The target is the cAMP-binding domain of a Flavobacteriales protein, either CRP or a regulatory subunit of cAMP-dependent protein kinases: MIKIHFEPLDIKKKKILIEKNSPCNKLFFVNKGLLRAFYIDSNGNEFTRRISWESGFLTNMDSFRKNGIDNNETIECIENAEILQITKKDLDLLLSGSENLAKVYQAILEKYMAINIRRYHHISTSTPLERLIYFNKNYPSLKNRINDSILASFLSISRKTLIRTKQELIRR

The starting design is a 71-residue minibinder: MTEEEKEKEEQKRLKIMVLLALKKAAIKLLGSKDYSDDDDDDEEQKKENLRILNKLEKVIDEVIEKVRALN

The predicted pose of the binder on its target:
């Protein structure tokens, strides 16, 4: 029997789990709370690529698949969380023990990819008001759980634009 | 109980925790209301997602039972 090395963790809000330019060779399952992956461009603008909540998971998959090389994102706890973390090596060992389990993992990843593509298309083709309406409809589990700075970075709009857009939505 | 036996039981527990996390992820992605309005896929796709989910849950449950049965 091949040993698996991982641990369950309680994580406080604002804790950095993976630093930019540090290996992202871990995948985090969320039992409770919120994690996000984000990056900052050369102009200092922040972009939240993904927010993961209960029953989800989070990693930088492009880095994780290469055992942590080329990580360009920060993974941060944004609501007190209870998580499981597993390394790339340990996940590979677990999956190698069952071909059918490996197919389950692949199916989960394919569905996440489809969801991310749809989100990208919505964001890239819509106004700030449409982006906020889309967020409210598709992310009900995040309602009132993230601050305006994080939401603005998730919708790729400025914080000022988000505040104005929220006022516009309320007047309707 | 020997140190070796304690380690084997802890490894079983840890594997089951990850397997349950994968099961929860499958349920969230293929069966939850989150993402549902953006998944205006036809009824055929919804039926296929539920069929896939039932299959994945069965696989995960079988692997969990095999892990529990190990000595």
């Amino acid at each position: 029997m091949i040993k698996i090395h991982f641990e369950p963790l309680d994580i406080k809000k604002k804790k950095i789990l993976i630093e930019k330019n540090s290996p992202c060779n871990k995948l985090f399952f969320v039992n409770k709370g919120l994690l996000r992956a984000f990056y900052i461009d050369s102009n200092g603008n922040e972009f939240t690529r993904r927010i993961s909540w209960e029953s989800g998971f989070l990693t930088n998959m492009d880095s994780f698949r290469k055992n942590g090389i080329d990580n360009n994102e920060t993974i941060e706890c944004i609501e007190n969380a209870e998580i499981l973390q597993i390394t790339k090596k340990d996940l590979d060992l677990l999956l190698s023990g069952s071909e059918n389990l490996a197919k389950v993992y692949q199916a989960i990843l394919e569905k996440y990819m489809a969801i991310n593509i749809r989100r990208y298309h919505h964001i890239s083709t819509s106004t700030p008001l449409e982006r906020l309406i889309y967020f409210n409809k598709n992310y009900p589990s995040l309602k009132n759980r993230i601050n305006d700075s994080i939401l603005a970075s998730f919708l790729s709009i400025s914080r000022k634009t988000l505040i104005r857009t929220k006022q516009e939505l309320i007047r309707r | 109980m020997t140190e070796e036996e304690k380690e084997k039981e802890e490894q079983k527990r840890l594997k089951i925790m990850v397997l349950l996390a994968l099961k929860k992820a499958a349920i969230k992605l293929l069966g939850s209301k989150d993402y549902s309005d953006d998944d205006d896929d036809d009824e055929e796709q919804k039926k296929e997602n539920l069929r896939i989910l039932n299959k994945l849950e069965k696989v995960i449950d079988e692997v969990i039972e095999k892990v529990r049965a190990l000595n």

The binder's first helix lies across a largely hydrophobic site that includes target F6, F29, L94, L101 and I108. An acidic loop then passes target W53 and K137 through S141, and the second helix rests against target N100, V104 and A107. All structures here are modelled, and every effect on binding is a computed estimate that no experiment has tested.

Problem: K15, in the binder's first helix, touches target I4. Is K15F worth making?

Solution: Probably not; binding is predicted to fall sharply. F15 keeps target I4 and adds L94, but binder V18 loses target F29. The rigid ring may disturb how the helix sits. The starting design remains the baseline.

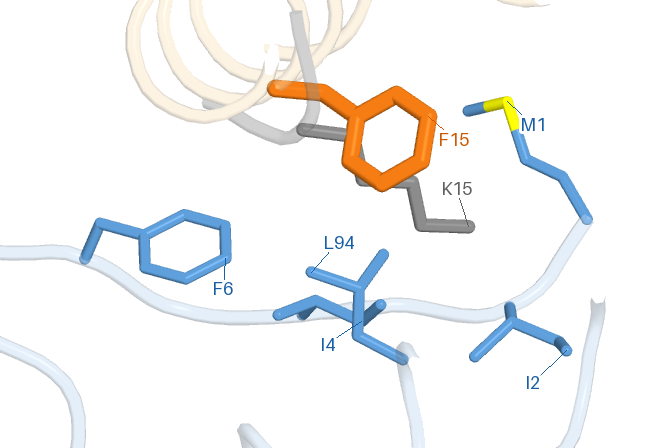
K15F near target I4, F6 and L94, with the old side chain gray, the new one orange and target residues blue. Here and below, any dashes link polar atoms that lie close in one sampled model; only those that persist from model to model count as bonds in the text.

Problem: Binder loop residue D37 rests against target K137. Is D37S tolerated without loss of affinity?

Solution: Yes, predicted affinity is about unchanged. Serine only grazes target K137 and N138, suggesting that the aspartate contributes little. Without a gain, the candidate is set aside.

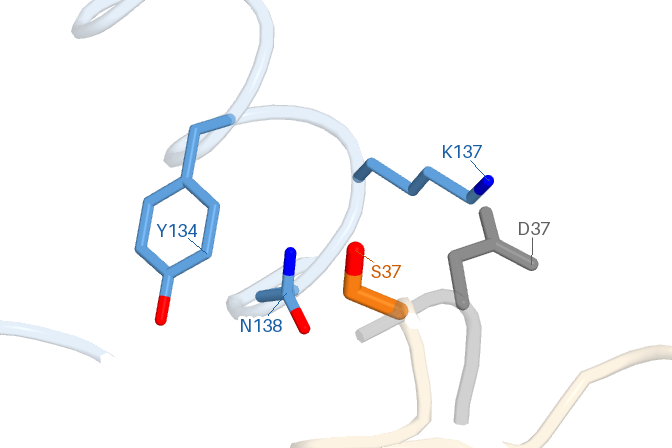
D37S beside target Y134, K137 and N138.

Problem: L19, in the binder's first helix, contacts target L101. Is binding lower or higher after L19I?

Solution: Higher, by prediction, and this candidate becomes the baseline. I19 meets target L94, while binder L22 takes up target L101 and binder L30 reaches target A107. Branching nearer the backbone may improve the hydrophobic fit enough to outweigh lost hydrogen bonds to the backbone of target W53 and N138.

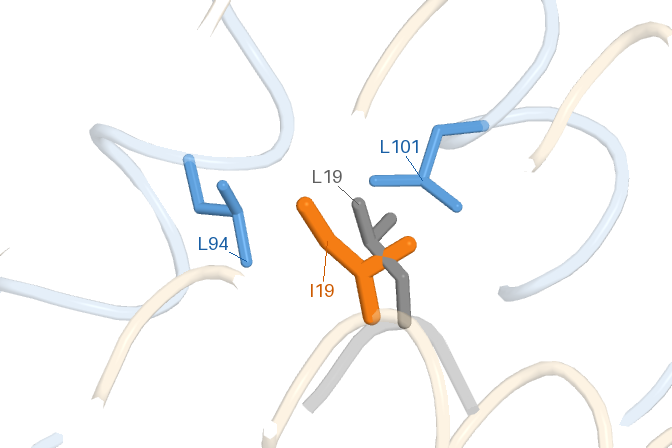
L19I with target L94 and L101.

Problem: L56, in the binder's second helix, leans on target V104. How would L56F change the interaction?

Solution: It is expected to weaken it, so leucine stays. F56 touches target V104 and A107, but binder L30 loses its own contact with that alanine. The ring may compete for space with the first helix.

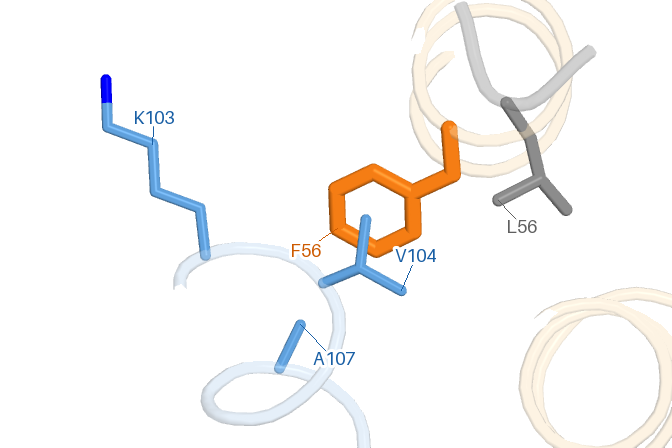
L56F near target K103, V104 and A107.

Problem: In the baseline, binder K15 lies against target L94. After K15M, how well does the design bind?

Solution: About as well as before, the model suggests, and lysine stays. Methionine only brushes target L94. Set beside K15F, this implies that a flexible chain, charged or not, fits here more easily than a ring.

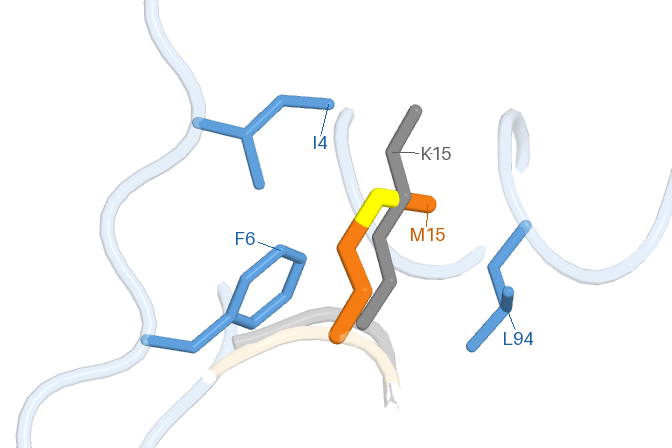
K15M near target I4, F6 and L94.

Problem: L30, late in the binder's first helix, touches target A107. Is the L30W candidate at least as good as the baseline?

Solution: Yes, it is predicted to surpass it, and the edit is carried forward. W30 spans target A107, I108 and K111. Its broad indole ring probably covers more of this target helix, where even lysine offers a hydrocarbon stretch to lie against.

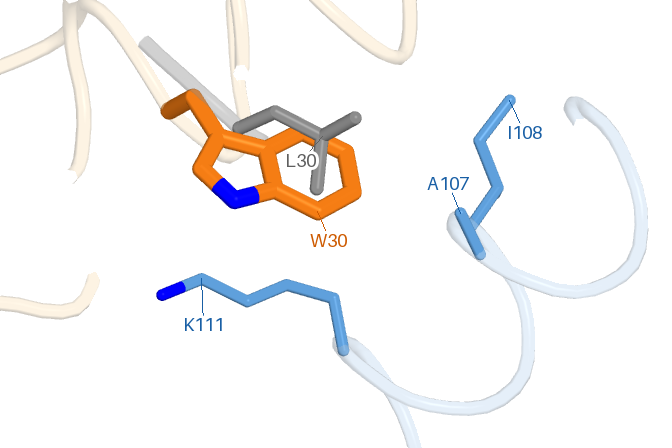
L30W with target A107, I108 and K111.

Problem: Binder D37 now forms a salt bridge with target R118. Is D37R worth making?

Solution: Not for binding; no change is expected, and the baseline stands. Arginine lies against target R118, putting two positive charges close together. The loop may be exposed enough for water to soften both attraction and repulsion.

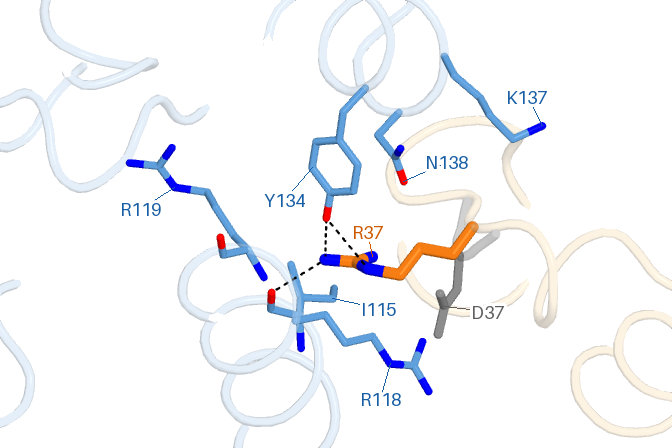
D37R among target R118, Y134, K137 and N138.

Problem: E7, early in the binder's first helix, makes a salt bridge with target K3. Is E7W tolerated without loss of affinity?

Solution: Yes, computed affinity holds level, though the edit is not kept. Tryptophan settles against target M1 and K3, perhaps trading the charge pair for packing of similar value.

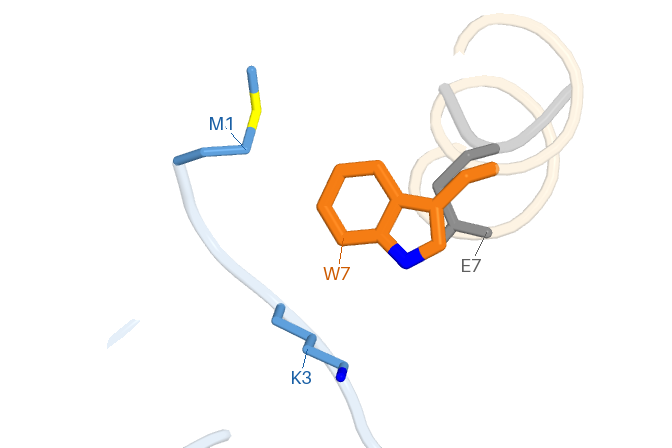
E7W beside target M1 and K3.

Problem: Binder L56 still contacts target V104. Is binding lower or higher after L56M?

Solution: Neither; the prediction is essentially the same, and leucine remains. Methionine also meets target V104. Being flexible and close to leucine in size, it plausibly fits where phenylalanine is awkward.

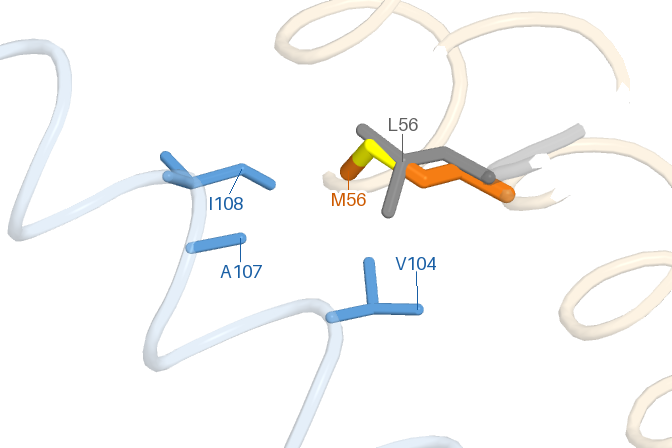
L56M near target V104, A107 and I108.

Problem: N49, in the binder's second helix, just grazes target K111. How would N49F change the interaction?

Solution: The model says it would weaken it, so the candidate is dropped. F49 finds no lasting partner on the target. Farther away, binder Q11 loses target K3 and its hydrogen bond to the target I4 backbone. The local contacts do not explain these distant losses.

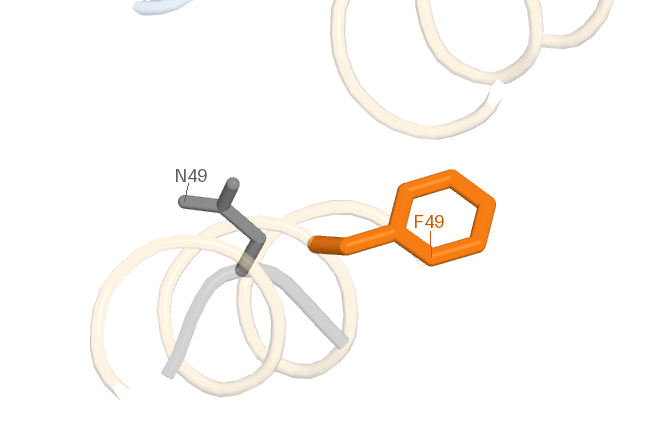
N49F with the old binder overlaid on the new pose and no target residue near enough to draw.

Problem: V59, also in the binder's second helix, touches target N100 and V104. After V59F, how well does the design bind?

Solution: It is expected to bind about as well as before, so valine stays. The ring keeps both contacts and adds target K103. There seems to be room for bulk here, but little reward for it.

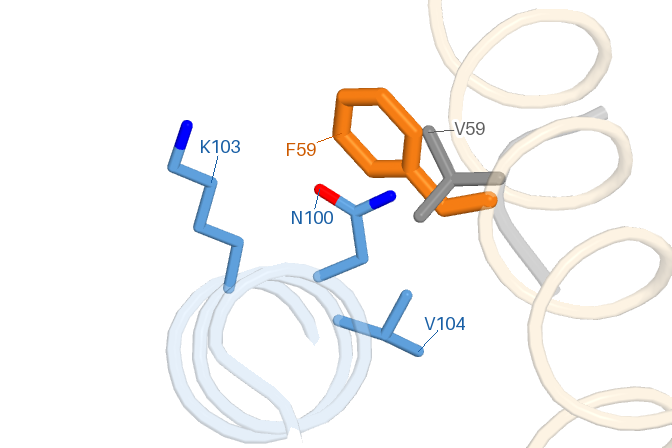
V59F with target N100, K103 and V104.

Problem: V18, in the binder's first helix, nestles among target F6, I86 and L94. Does the V18H candidate at least equal the baseline?

Solution: Yes, it matches it in predicted binding, without replacing it. Histidine keeps target I86, gives up F6 and L94, and hydrogen-bonds to the target Q85 backbone. That bond may compensate for the lost hydrophobic contact.

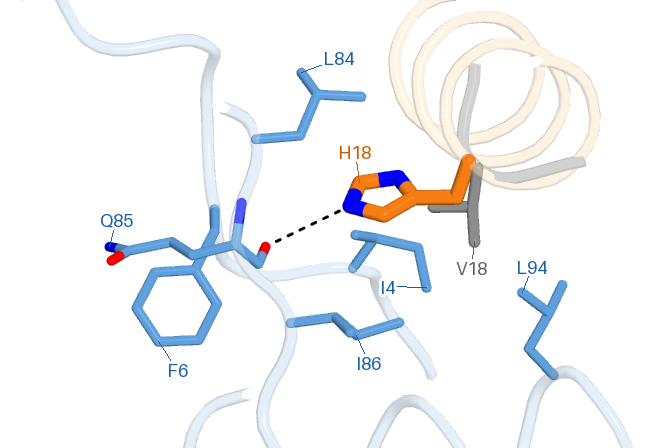
V18H among target F6, Q85, I86 and L94.

Problem: In the binder's first helix, E10 has no stable target partner and L14 touches target F6; in its loop, D37 pairs with target R118. Are E10K, L14Q and D37G worth making together?

Solution: Probably, yes. A gain in binding is predicted, and all three enter the baseline. K10 forms a salt bridge with target E7. Q14 touches target I4 and hydrogen-bonds to target E7 and the F6 backbone. G37 gives up the old salt bridge and hydrogen-bonds through its backbone to target N138. Better polar matching may explain the gain, but no single edit can take the credit.

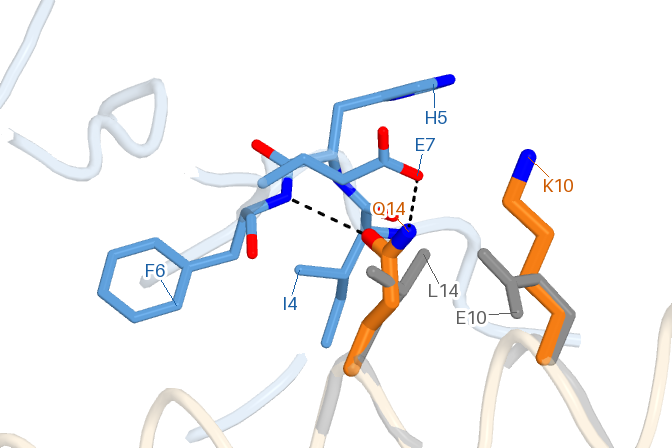
L14Q and E10K beside target I4, H5, F6 and E7.

Problem: Binder K10 pairs with target E7, binder K24 touches target F29 from the same helix, and binder W30 covers target A107, I108 and K111. Are K10R, K24G and W30Q tolerated together?

Solution: No, predicted affinity drops steeply, and the baseline stands. R10 and Q30 hold no lasting target contact, and G24 merely skims target S55 and F57. The binder shifts, its R13 forming salt bridges with target D10 and E82. Losing the indole and loosening the helix with glycine could both matter, but their effects cannot be separated.

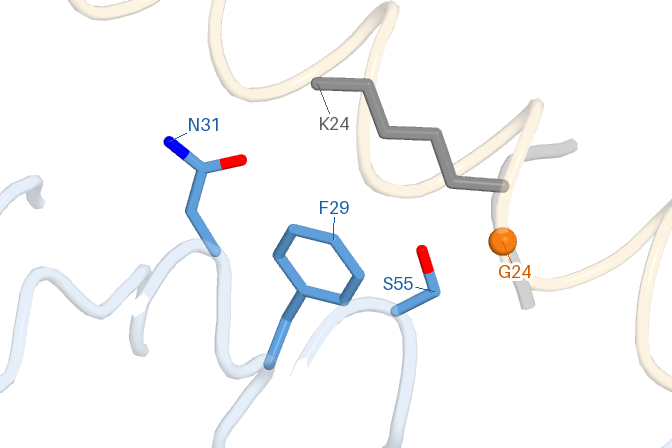
K24G near target F29, N31 and S55.

Problem: V63, in the binder's second helix, is only in glancing contact with target S98, N100 and L101. Is binding lower or higher after V63L?

Solution: Neither; modelled binding is much the same, and valine is retained. The longer leucine does reach target N100 and L101, suggesting that closer contact at this spot adds little.

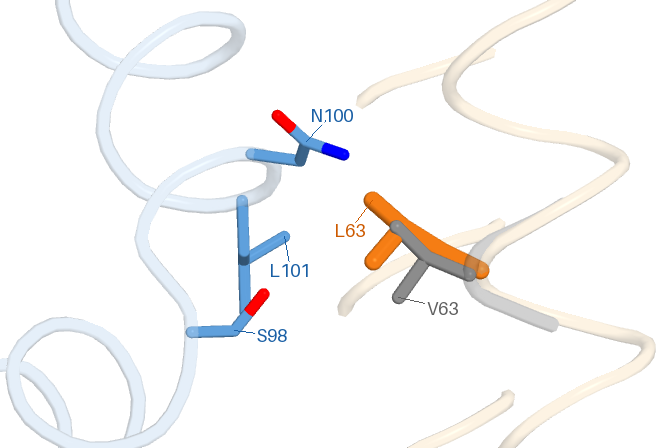
V63L with target S98, N100 and L101.

Problem: Binder E7 now lacks a steady partner, binder A21 in the first helix sits against target F6 and F29, and binder L56 touches target V104. How would E7L, A21R and L56S together change the interaction?

Solution: They are predicted to weaken it greatly, and none is kept. The model cannot place this candidate reliably, so its contacts are unknown. Arginine may be too large and charged for alanine's aromatic surroundings, and serine removes hydrophobic surface, but neither edit is tested alone.

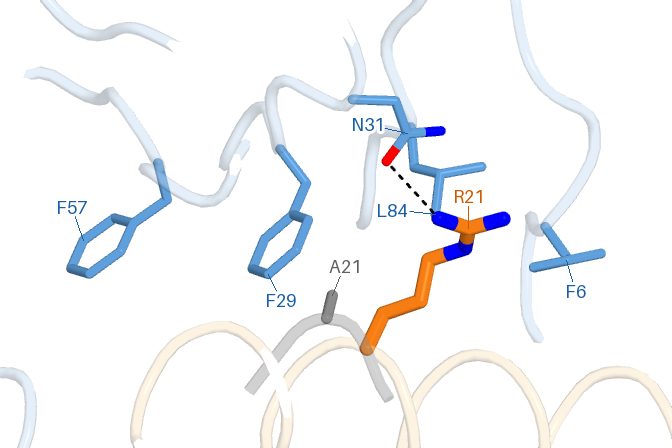
A21R among target F6, F29, F57 and L84.

Problem: Binder loop residue D34 rests on target W53 and hydrogen-bonds to target W53 and S141, including the serine's backbone. After D34I, how well does the design bind?

Solution: Far less well than before, by prediction, so aspartate stays. Isoleucine touches target N138 and P140, but its side chain cannot make hydrogen bonds. Neighboring binder Y35 also loses target Y139 and its backbone bond to target N138, suggesting that D34 anchors this part of the loop.

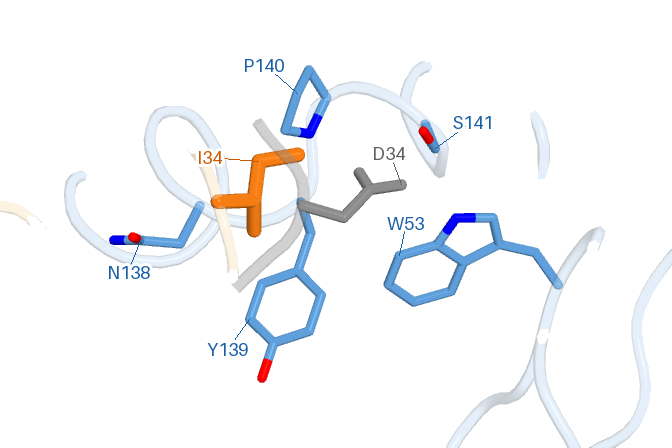
D34I near target W53, N138, P140 and S141.

The best design carries E10K, L14Q, L19I, L30W and D37G, and is predicted to bind far better than the start, with a confidently modelled interface: MTEEEKEKEKQKRQKIMVILALKKAAIKLWGSKDYSGDDDDDEEQKKENLRILNKLEKVIDEVIEKVRALN

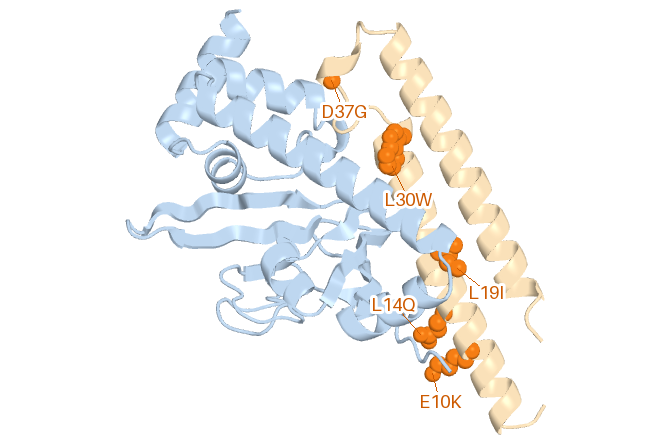
The final complex, with the target pale blue, the binder pale orange and side chains that differ from the start as orange spheres.

Against this target, the predictions favor a first helix with a closely fitted hydrophobic face. Binder V18, I19, A21 and L22 cover the patch formed by target F6, F29, F57, I86, L94 and L101, while binder L29 and W30 cover the helix around target I108. Isoleucine at 19 and tryptophan at 30 each improve on leucine. The second helix meets target V104, with a medium-sized leucine or methionine preferred to phenylalanine at binder position 56.

Around that core, the predictions favor polar side chains with specific partners. Binder Q11 and K28 hydrogen-bond to the target backbone, and binder D34 holds target W53 and S141, with binder Y35 packed alongside. Binder K10 and Q14 engage target E7, though their benefit is seen only as a set with G37.

The predictions argue against phenylalanine at binder positions 15, 49 and 56, and against trading the hydrogen bonds of D34 for hydrophobic contact. They also disfavor K10R with K24G and W30Q, and E7L with A21R and S at position 56, each judged only as a combination. Added contact alone, as at binder positions 59 and 63, brings no expected gain.